The target was ferrous iron transport protein A, a small bacterial protein involved in iron uptake. Its binding site combined a helical surface with the edge of a β-sheet, and the binder was a nanobody.

Target sequence: MRNLTHGKLNTEYIIKAVETNDKELKEFLFTLGCYEGETVTIISILAENYVIAVKDARYSIDKDLAEVISI

Starting nanobody: QVQLQESGGGLVQPGGSLRLSCAASGSGTPIPRFGWYRQPPGKQREWVATIFLKGSKAYADSVKGRFAISRDNAKNTVYLQMNDLKPEDTAVYYCNAKRGDVVSWGQGTQVTVSS

Predicted structure:
């Protein structure tokens, strides 16, 4: 099962799941639009930080957060 | 009931730095999620950064690379290091603390970036 850190830049992926037992982390990602069925694109990666585009907005998430997003 | 107190705001020139602190009291355990938000003059409150108990972090695109969120779990305190400040960073900065459905907010600290 691959996660967002395995993704290519500027490629649109459909989120299959958010895989974590941390309820706060899962709820936070949900509020950004990171949930099953939604699309996400990696815009850039710098030193373990992932700038992502989701629902026409951009966010910088660290590697730990990107790892819980299954694609 | 968690109570939050922000500090560290002030007046700074463009390109300058400030460090905000937010101390949580009234909780016997570390806060699962801290966040920083800001409200620019005449605009709605907007999210800036979030940090989770184990240190994972996220930032709004507008502040990435310039702001760094951190926490000290022993002090139950969250910090926001703000570098390369710009006039558009002028706002009242708020911290919040979240445990499940319960959200607590600080009273805010003013940051003004002006030449």
């Amino acid at each position: 099962m691959r996660n967002l850190t395995h993704g290519k830049l500027n490629t649109e992926y459909i989120i299959k799941a958010v895989e974590t037992n941390d309820k706060e982390l899962k709820e936070f990602l949900f509020t950004l639009g990171c949930y099953e069925g939604e699309t996400v694109t990696i815009i850039s990666i710098l030193a373990e930080n992932y700038v992502i585009a989701v629902k026409d907005a951009r966010y910088s998430i660290d590697k730990d957060l990107a790892e819980v997003i299954s694609i | 009931q968690v109570q939050l107190q922000e500090s560290g705001g002030g007046l700074v020139q463009p390109g300058g730095s400030l460090r905000l602190s937010c101390a949580a009291s009234g909780s016997g355990t570390p806060i699962p999620r801290f966040g920083w938000y800001r409200q620019p003059p005449g605009k709605q409150r907007e999210w800036v950064a979030t940090i989770f108990l184990k240190g994972s972090k996220a930032y709004a695109d507008s502040v990435k690379g310039r702001f760094a969120i951190s926490r000290d779990n022993a002090k139950n305190t969250v910090y926001l290091q703000m570098n390369d400040l710009k006039p558009e960073d002028t706002a009242v900065y708020y911290c919040n603390a979240k445990r499940g459905d319960v959200v607590s907010w600080g009273q805010g600290t003013q940051v003004t970036v002006s030449s």

Numbering runs sequentially along each chain, without an antibody scheme. All structures and binding outcomes here came from computation, not experiment.

In the starting model, binder R33, W47, T50, F52 and A58 surrounded the target's F28. The backbone of binder K57 and Y59, in CDR2, hydrogen-bonded to target D62 and S60, while K98 in CDR3 formed salt bridges with target E24 and E27.

## Trial 1

Together, R33Q, S56T and K57A gave a large predicted loss. Binder R33 had rested against target F28, and S56 against target L65, but the variant could not be placed reliably. Removing two positive charges near an acidic site may have contributed.

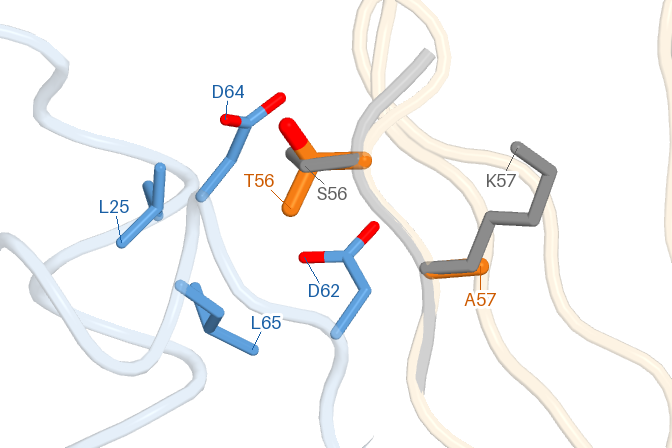
K57A and S56T near target D62 and L65, with old side chains gray, new ones orange and target residues blue. The close-ups each come from a single predicted structure, whose polar contacts are dashed; the text goes by what most predictions agree on, which may be fewer bonds.

## Trial 2

The pair P32L and A58Q was far inferior by the score, and its binding mode was uncertain. Binder A58 had nestled against target F28 and I61, a hydrophobic spot that may suit a long, polar glutamine poorly, though P32L could share the blame.

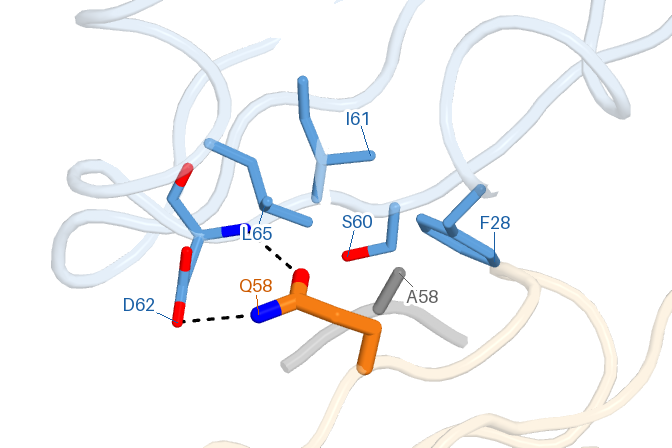
A58Q beside target F28, I61 and L65.

## Trial 3

With P32A and F52L, predicted affinity was about unchanged, so the starting design stayed. Binder L52 kept the ring's contacts with target L25 and F28 but gave up E24 and L65. Meanwhile, binder A32 settled against target E24 and binder R33 formed a salt bridge to it, perhaps compensating.

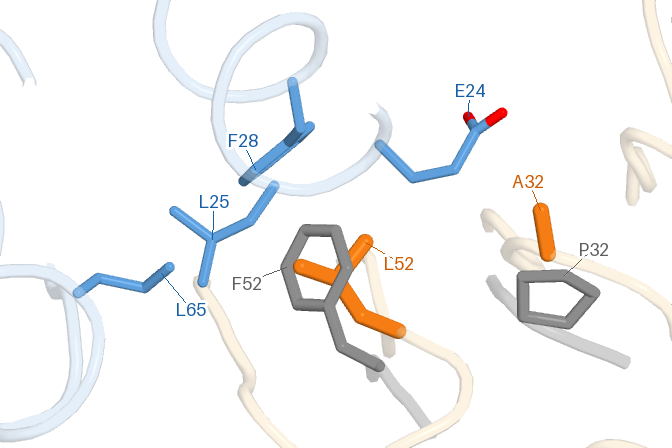
F52L and P32A near target E24, L25 and F28.

## Trial 4

A large predicted loss followed G28I, F34M, F52L and K57T, with no dependable model of the complex. Only binder F52 and K57 had made steady contacts, with the target's helical surface and D62 respectively, although F34M might have disturbed the nanobody's own core.

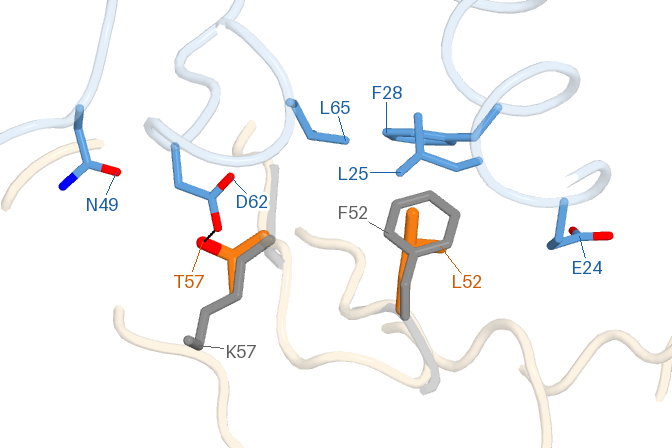
K57T and F52L with target F28, N49 and D62.

## Trial 5

Combining P32V, F52W, G55D and Y59G was expected to reduce affinity sharply. No clear binding geometry emerged. Binder G55 had grazed target D62, so an aspartate there risked repulsion, and glycine at 59 may have loosened the strand paired with target S60.

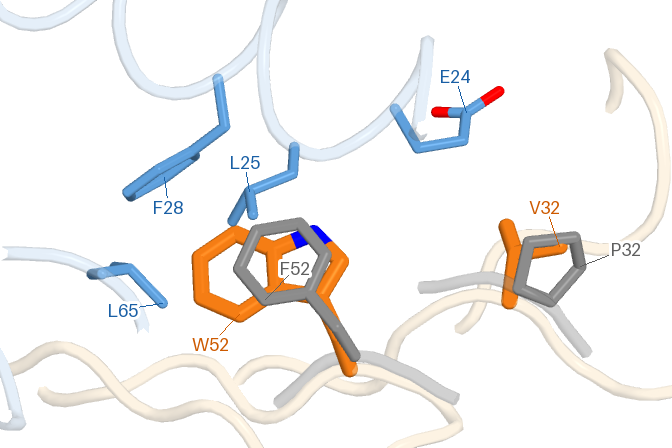
F52W and P32V facing target E24, L25 and F28.

## Trial 6

T50V, G55M, S56L and K57S also produced a large predicted loss. Binder T50 and S56 had lain against target F28 and L65. Bulkier residues at 55 and 56 may have crowded CDR2, but the model was too uncertain to show this.

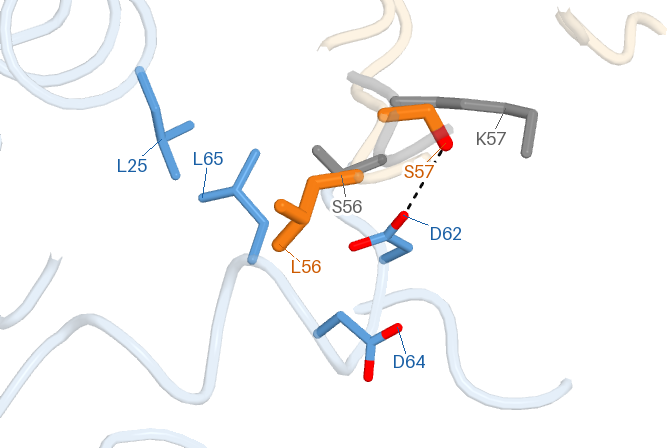
S56L and K57S near target D62, D64 and L65.

## Trial 7

By the score, G28I, F52L, K57T and R99E made a far inferior design. Binder T57 preserved the backbone bonds to target D62, but L52 reached only target L25, and binder G100 lost its hydrogen bond to target E24. Thinner coverage of target F28 and a less positive binder were plausible causes.

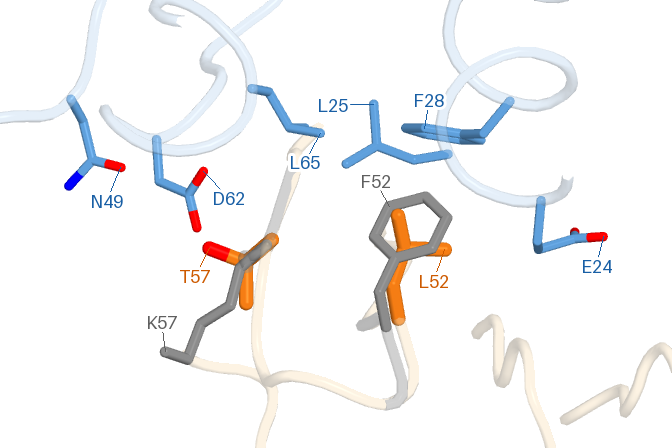
K57T and F52L alongside target L25, F28 and D62.

## Trial 8

The edits F52Y, S56N, K57R and A58S were expected to reduce affinity greatly, and left the binder's placement unresolved. Binder positions 52 and 58 had both touched target F28, so their new hydroxyls may have been costly to bury.

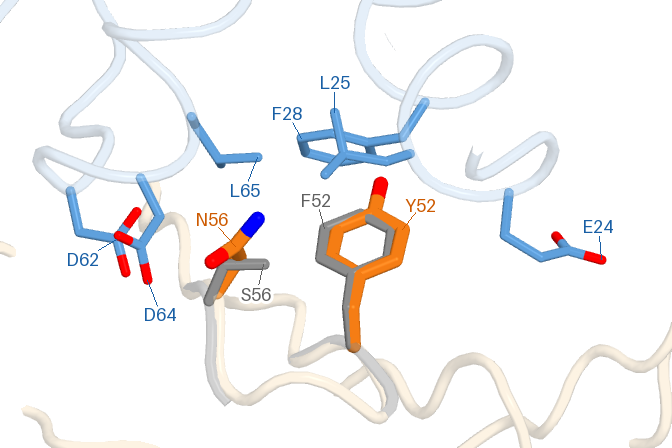
F52Y and S56N, laid onto the earlier design's pose, near target F28, D62 and L65.

## Trial 9

On their own, F52L and K57T gave a large predicted loss. Binder L52 contacted target L25 and F28, and T57 even added a hydrogen bond to target D62, so the contacts did not readily explain it. Comparison with trial 3 suggested that K57T was harmful or that P32A had offset a cost of F52L.

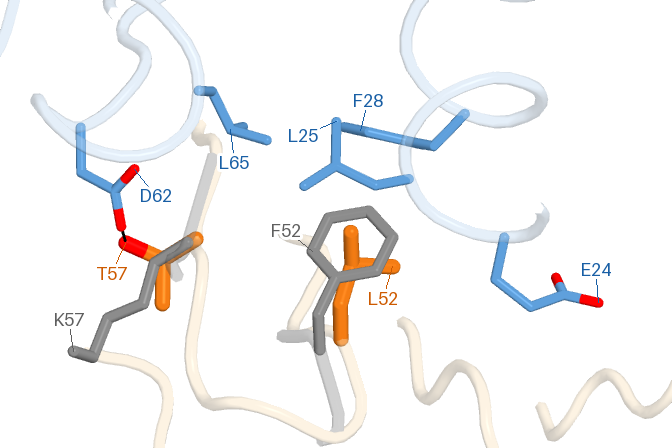
K57T and F52L against target L25, F28 and D62.

## Trial 10

A58V with Y59F brought a predicted gain and became the best design so far. Like alanine, binder V58 touched target F28 and I61, probably filling that hydrophobic space better. Binder F59 kept the backbone bond to target S60, which needs no hydroxyl.

Elsewhere, binder R33 and K57 gained salt bridges to target E24 and D62, while binder F52 lost contact with target L65. Neither edit was tested alone, so credit belonged to the pair.

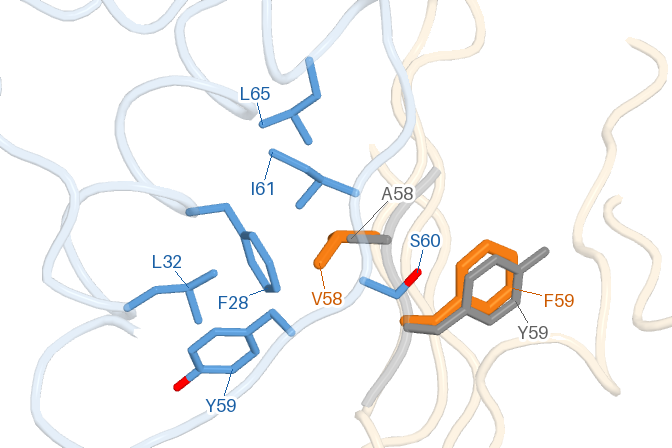
A58V and Y59F beside target F28, S60 and I61.

## Trial 11

Adding F52Y, K54L and R99E to that design caused a large predicted loss, without a trustworthy complex. Binder K54 and R99 had only brushed the target, but their charges may have favored its acidic surface. Tyrosine again added a hydroxyl where binder F52 had met target L25 and F28.

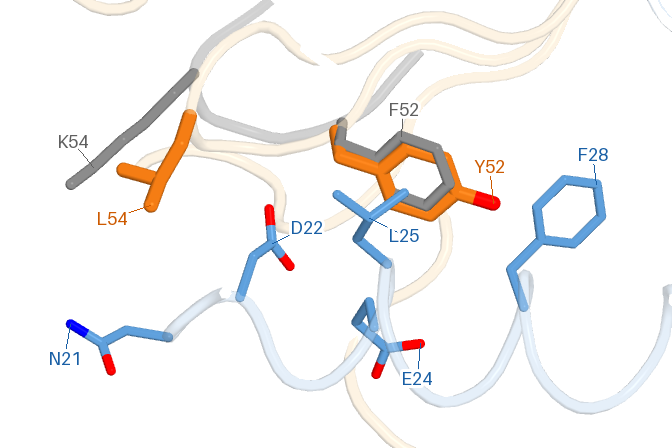
F52Y and K54L near target N21, L25 and F28.

## Trial 12

The set F52Y, K57T, V58A and F59Y was far inferior by the score to the best design so far. It undid the edits of trial 10 and removed the lysine that paired with target D62. Its own contacts could not be modelled with confidence.

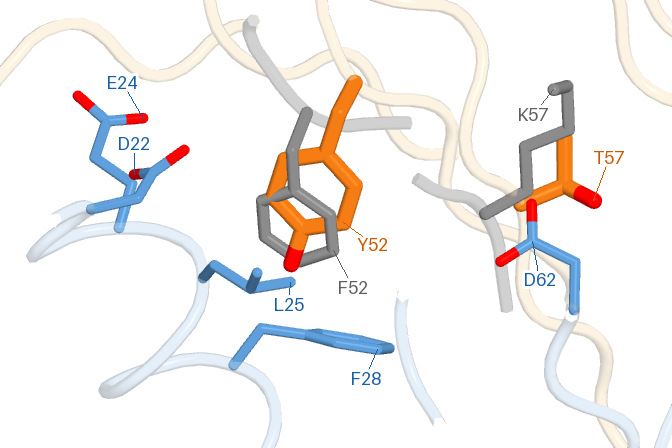
F52Y and K57T with target E24, F28 and D62.

## Trial 13

L53Y, S56G and R99Q were expected to enhance affinity, and all were carried forward. Binder Y53 and Q99 made no steady contact, and G56 only skimmed the target. Nearby, binder K54, V58 and F59 gained packing against target D22, L65 and S60 respectively, although the salt bridge to target D62 disappeared. The benefit may have been indirect, through a resettling of CDR2.

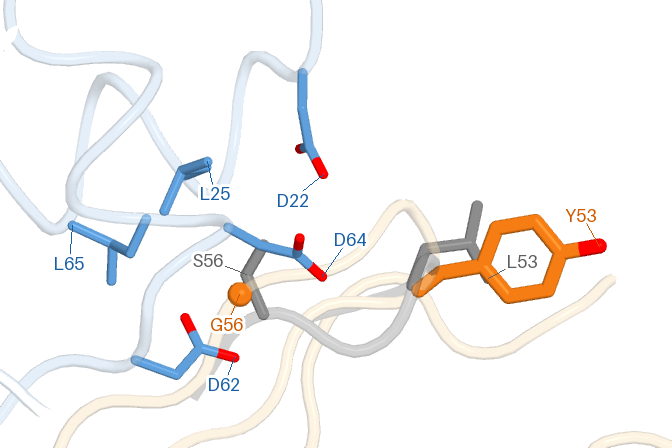
S56G and L53Y near target D22, D62 and L65.

## Trial 14

A large predicted loss came with F52Y, G56S, F59Y and V103I, and the binder found no reliable orientation. Binder S56 and Y59 had been compatible with the starting interface, and V103 lay outside it. Suspicion therefore fell on F52Y, beside target F28, though it was not isolated.

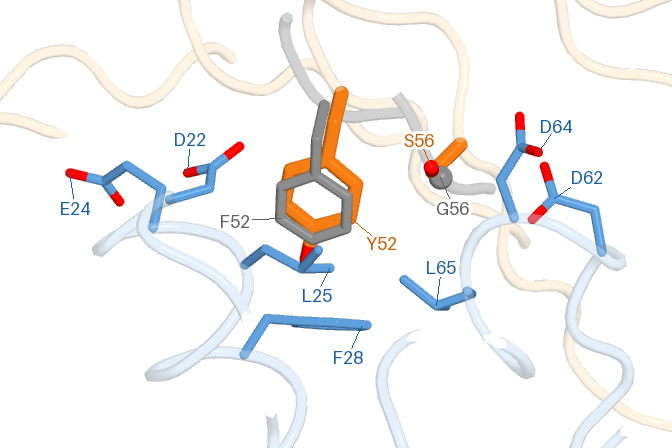
F52Y and G56S facing target L25, F28 and L65.

## Trial 15

The variant with G28P, Y53L, G56S and K57Y was superior by the score and became the best design so far. Binder Y57 retained lysine's backbone bonds and packing with target D62, and also lay against target N49 and hydrogen-bonded to it. Tyrosine plausibly suited this sheet surface by offering both a flat ring and a polar tip.

The restored binder S56 leaned on target L65, L53 grazed target D22, and P28 made no steady contact. Binder V58 picked up target Y59, while the packing gained in trial 13 was lost. K57Y was the likeliest contributor, but was not tested alone.

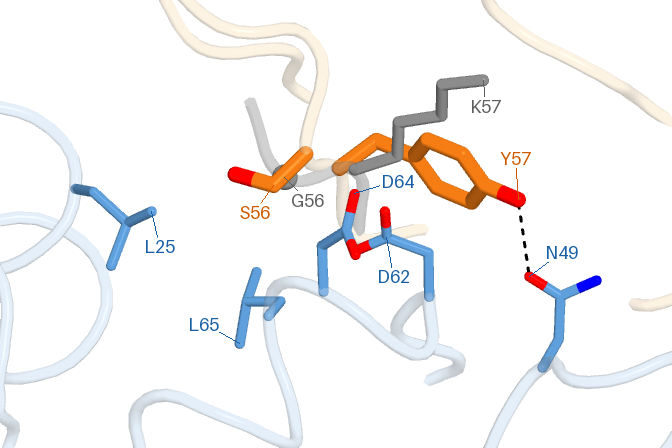
K57Y and G56S beside target N49, D62 and L65.

## Trial 16

R33F, F52I, Y57R and F59Y were expected to reduce affinity severely. No convincing complex was obtained. The edits removed binder R33's salt bridge to target E24, the F52 ring against target F28 and the tyrosine that reached target N49, any of which could have mattered.

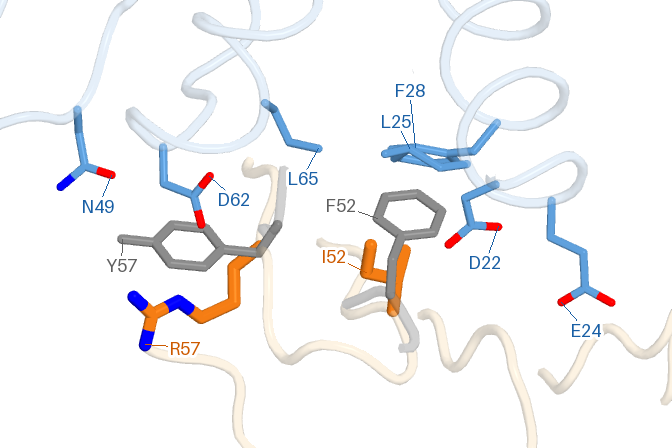
Y57R and F52I near target F28, N49 and D62.

## The resulting design

The best design overall came from trial 15 and carried G28P, K57Y, A58V, Y59F and R99Q. It showed a large predicted gain over the start, with a confidently modelled interface.

Final nanobody: QVQLQESGGGLVQPGGSLRLSCAASGSPTPIPRFGWYRQPPGKQREWVATIFLKGSYVFADSVKGRFAISRDNAKNTVYLQMNDLKPEDTAVYYCNAKQGDVVSWGQGTQVTVSS

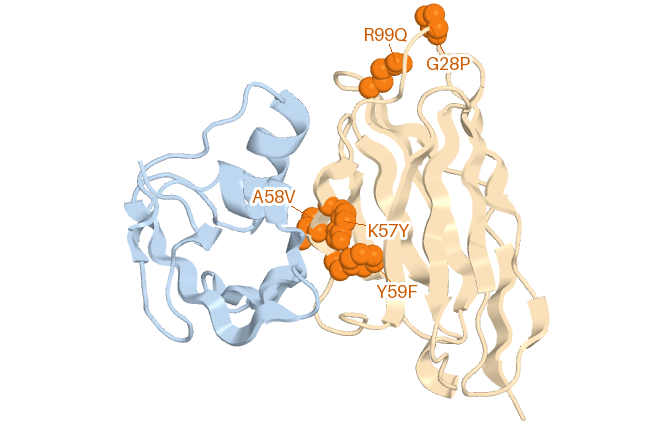
The final complex, with the target pale blue, the binder pale orange and side chains that differ from the start as orange spheres.

The predictions favor a binder that encloses target F28 with R33, W47, T50, phenylalanine at 52 and a compact hydrophobic residue such as valine at 58. They favor backbone pairing with target D62 and S60, best seen with tyrosine at binder position 57, which also reached target N49, and phenylalanine at 59. Small residues suit binder position 56, and positive side chains at 33 and 98 complement target E24 and E27.

They disfavor designs with tyrosine or tryptophan at binder position 52, polar residues at 58, short side chains or arginine at 57, or added acidic residues near this already acidic site. Because every edit came in combination, these preferences remain inferences about individual positions.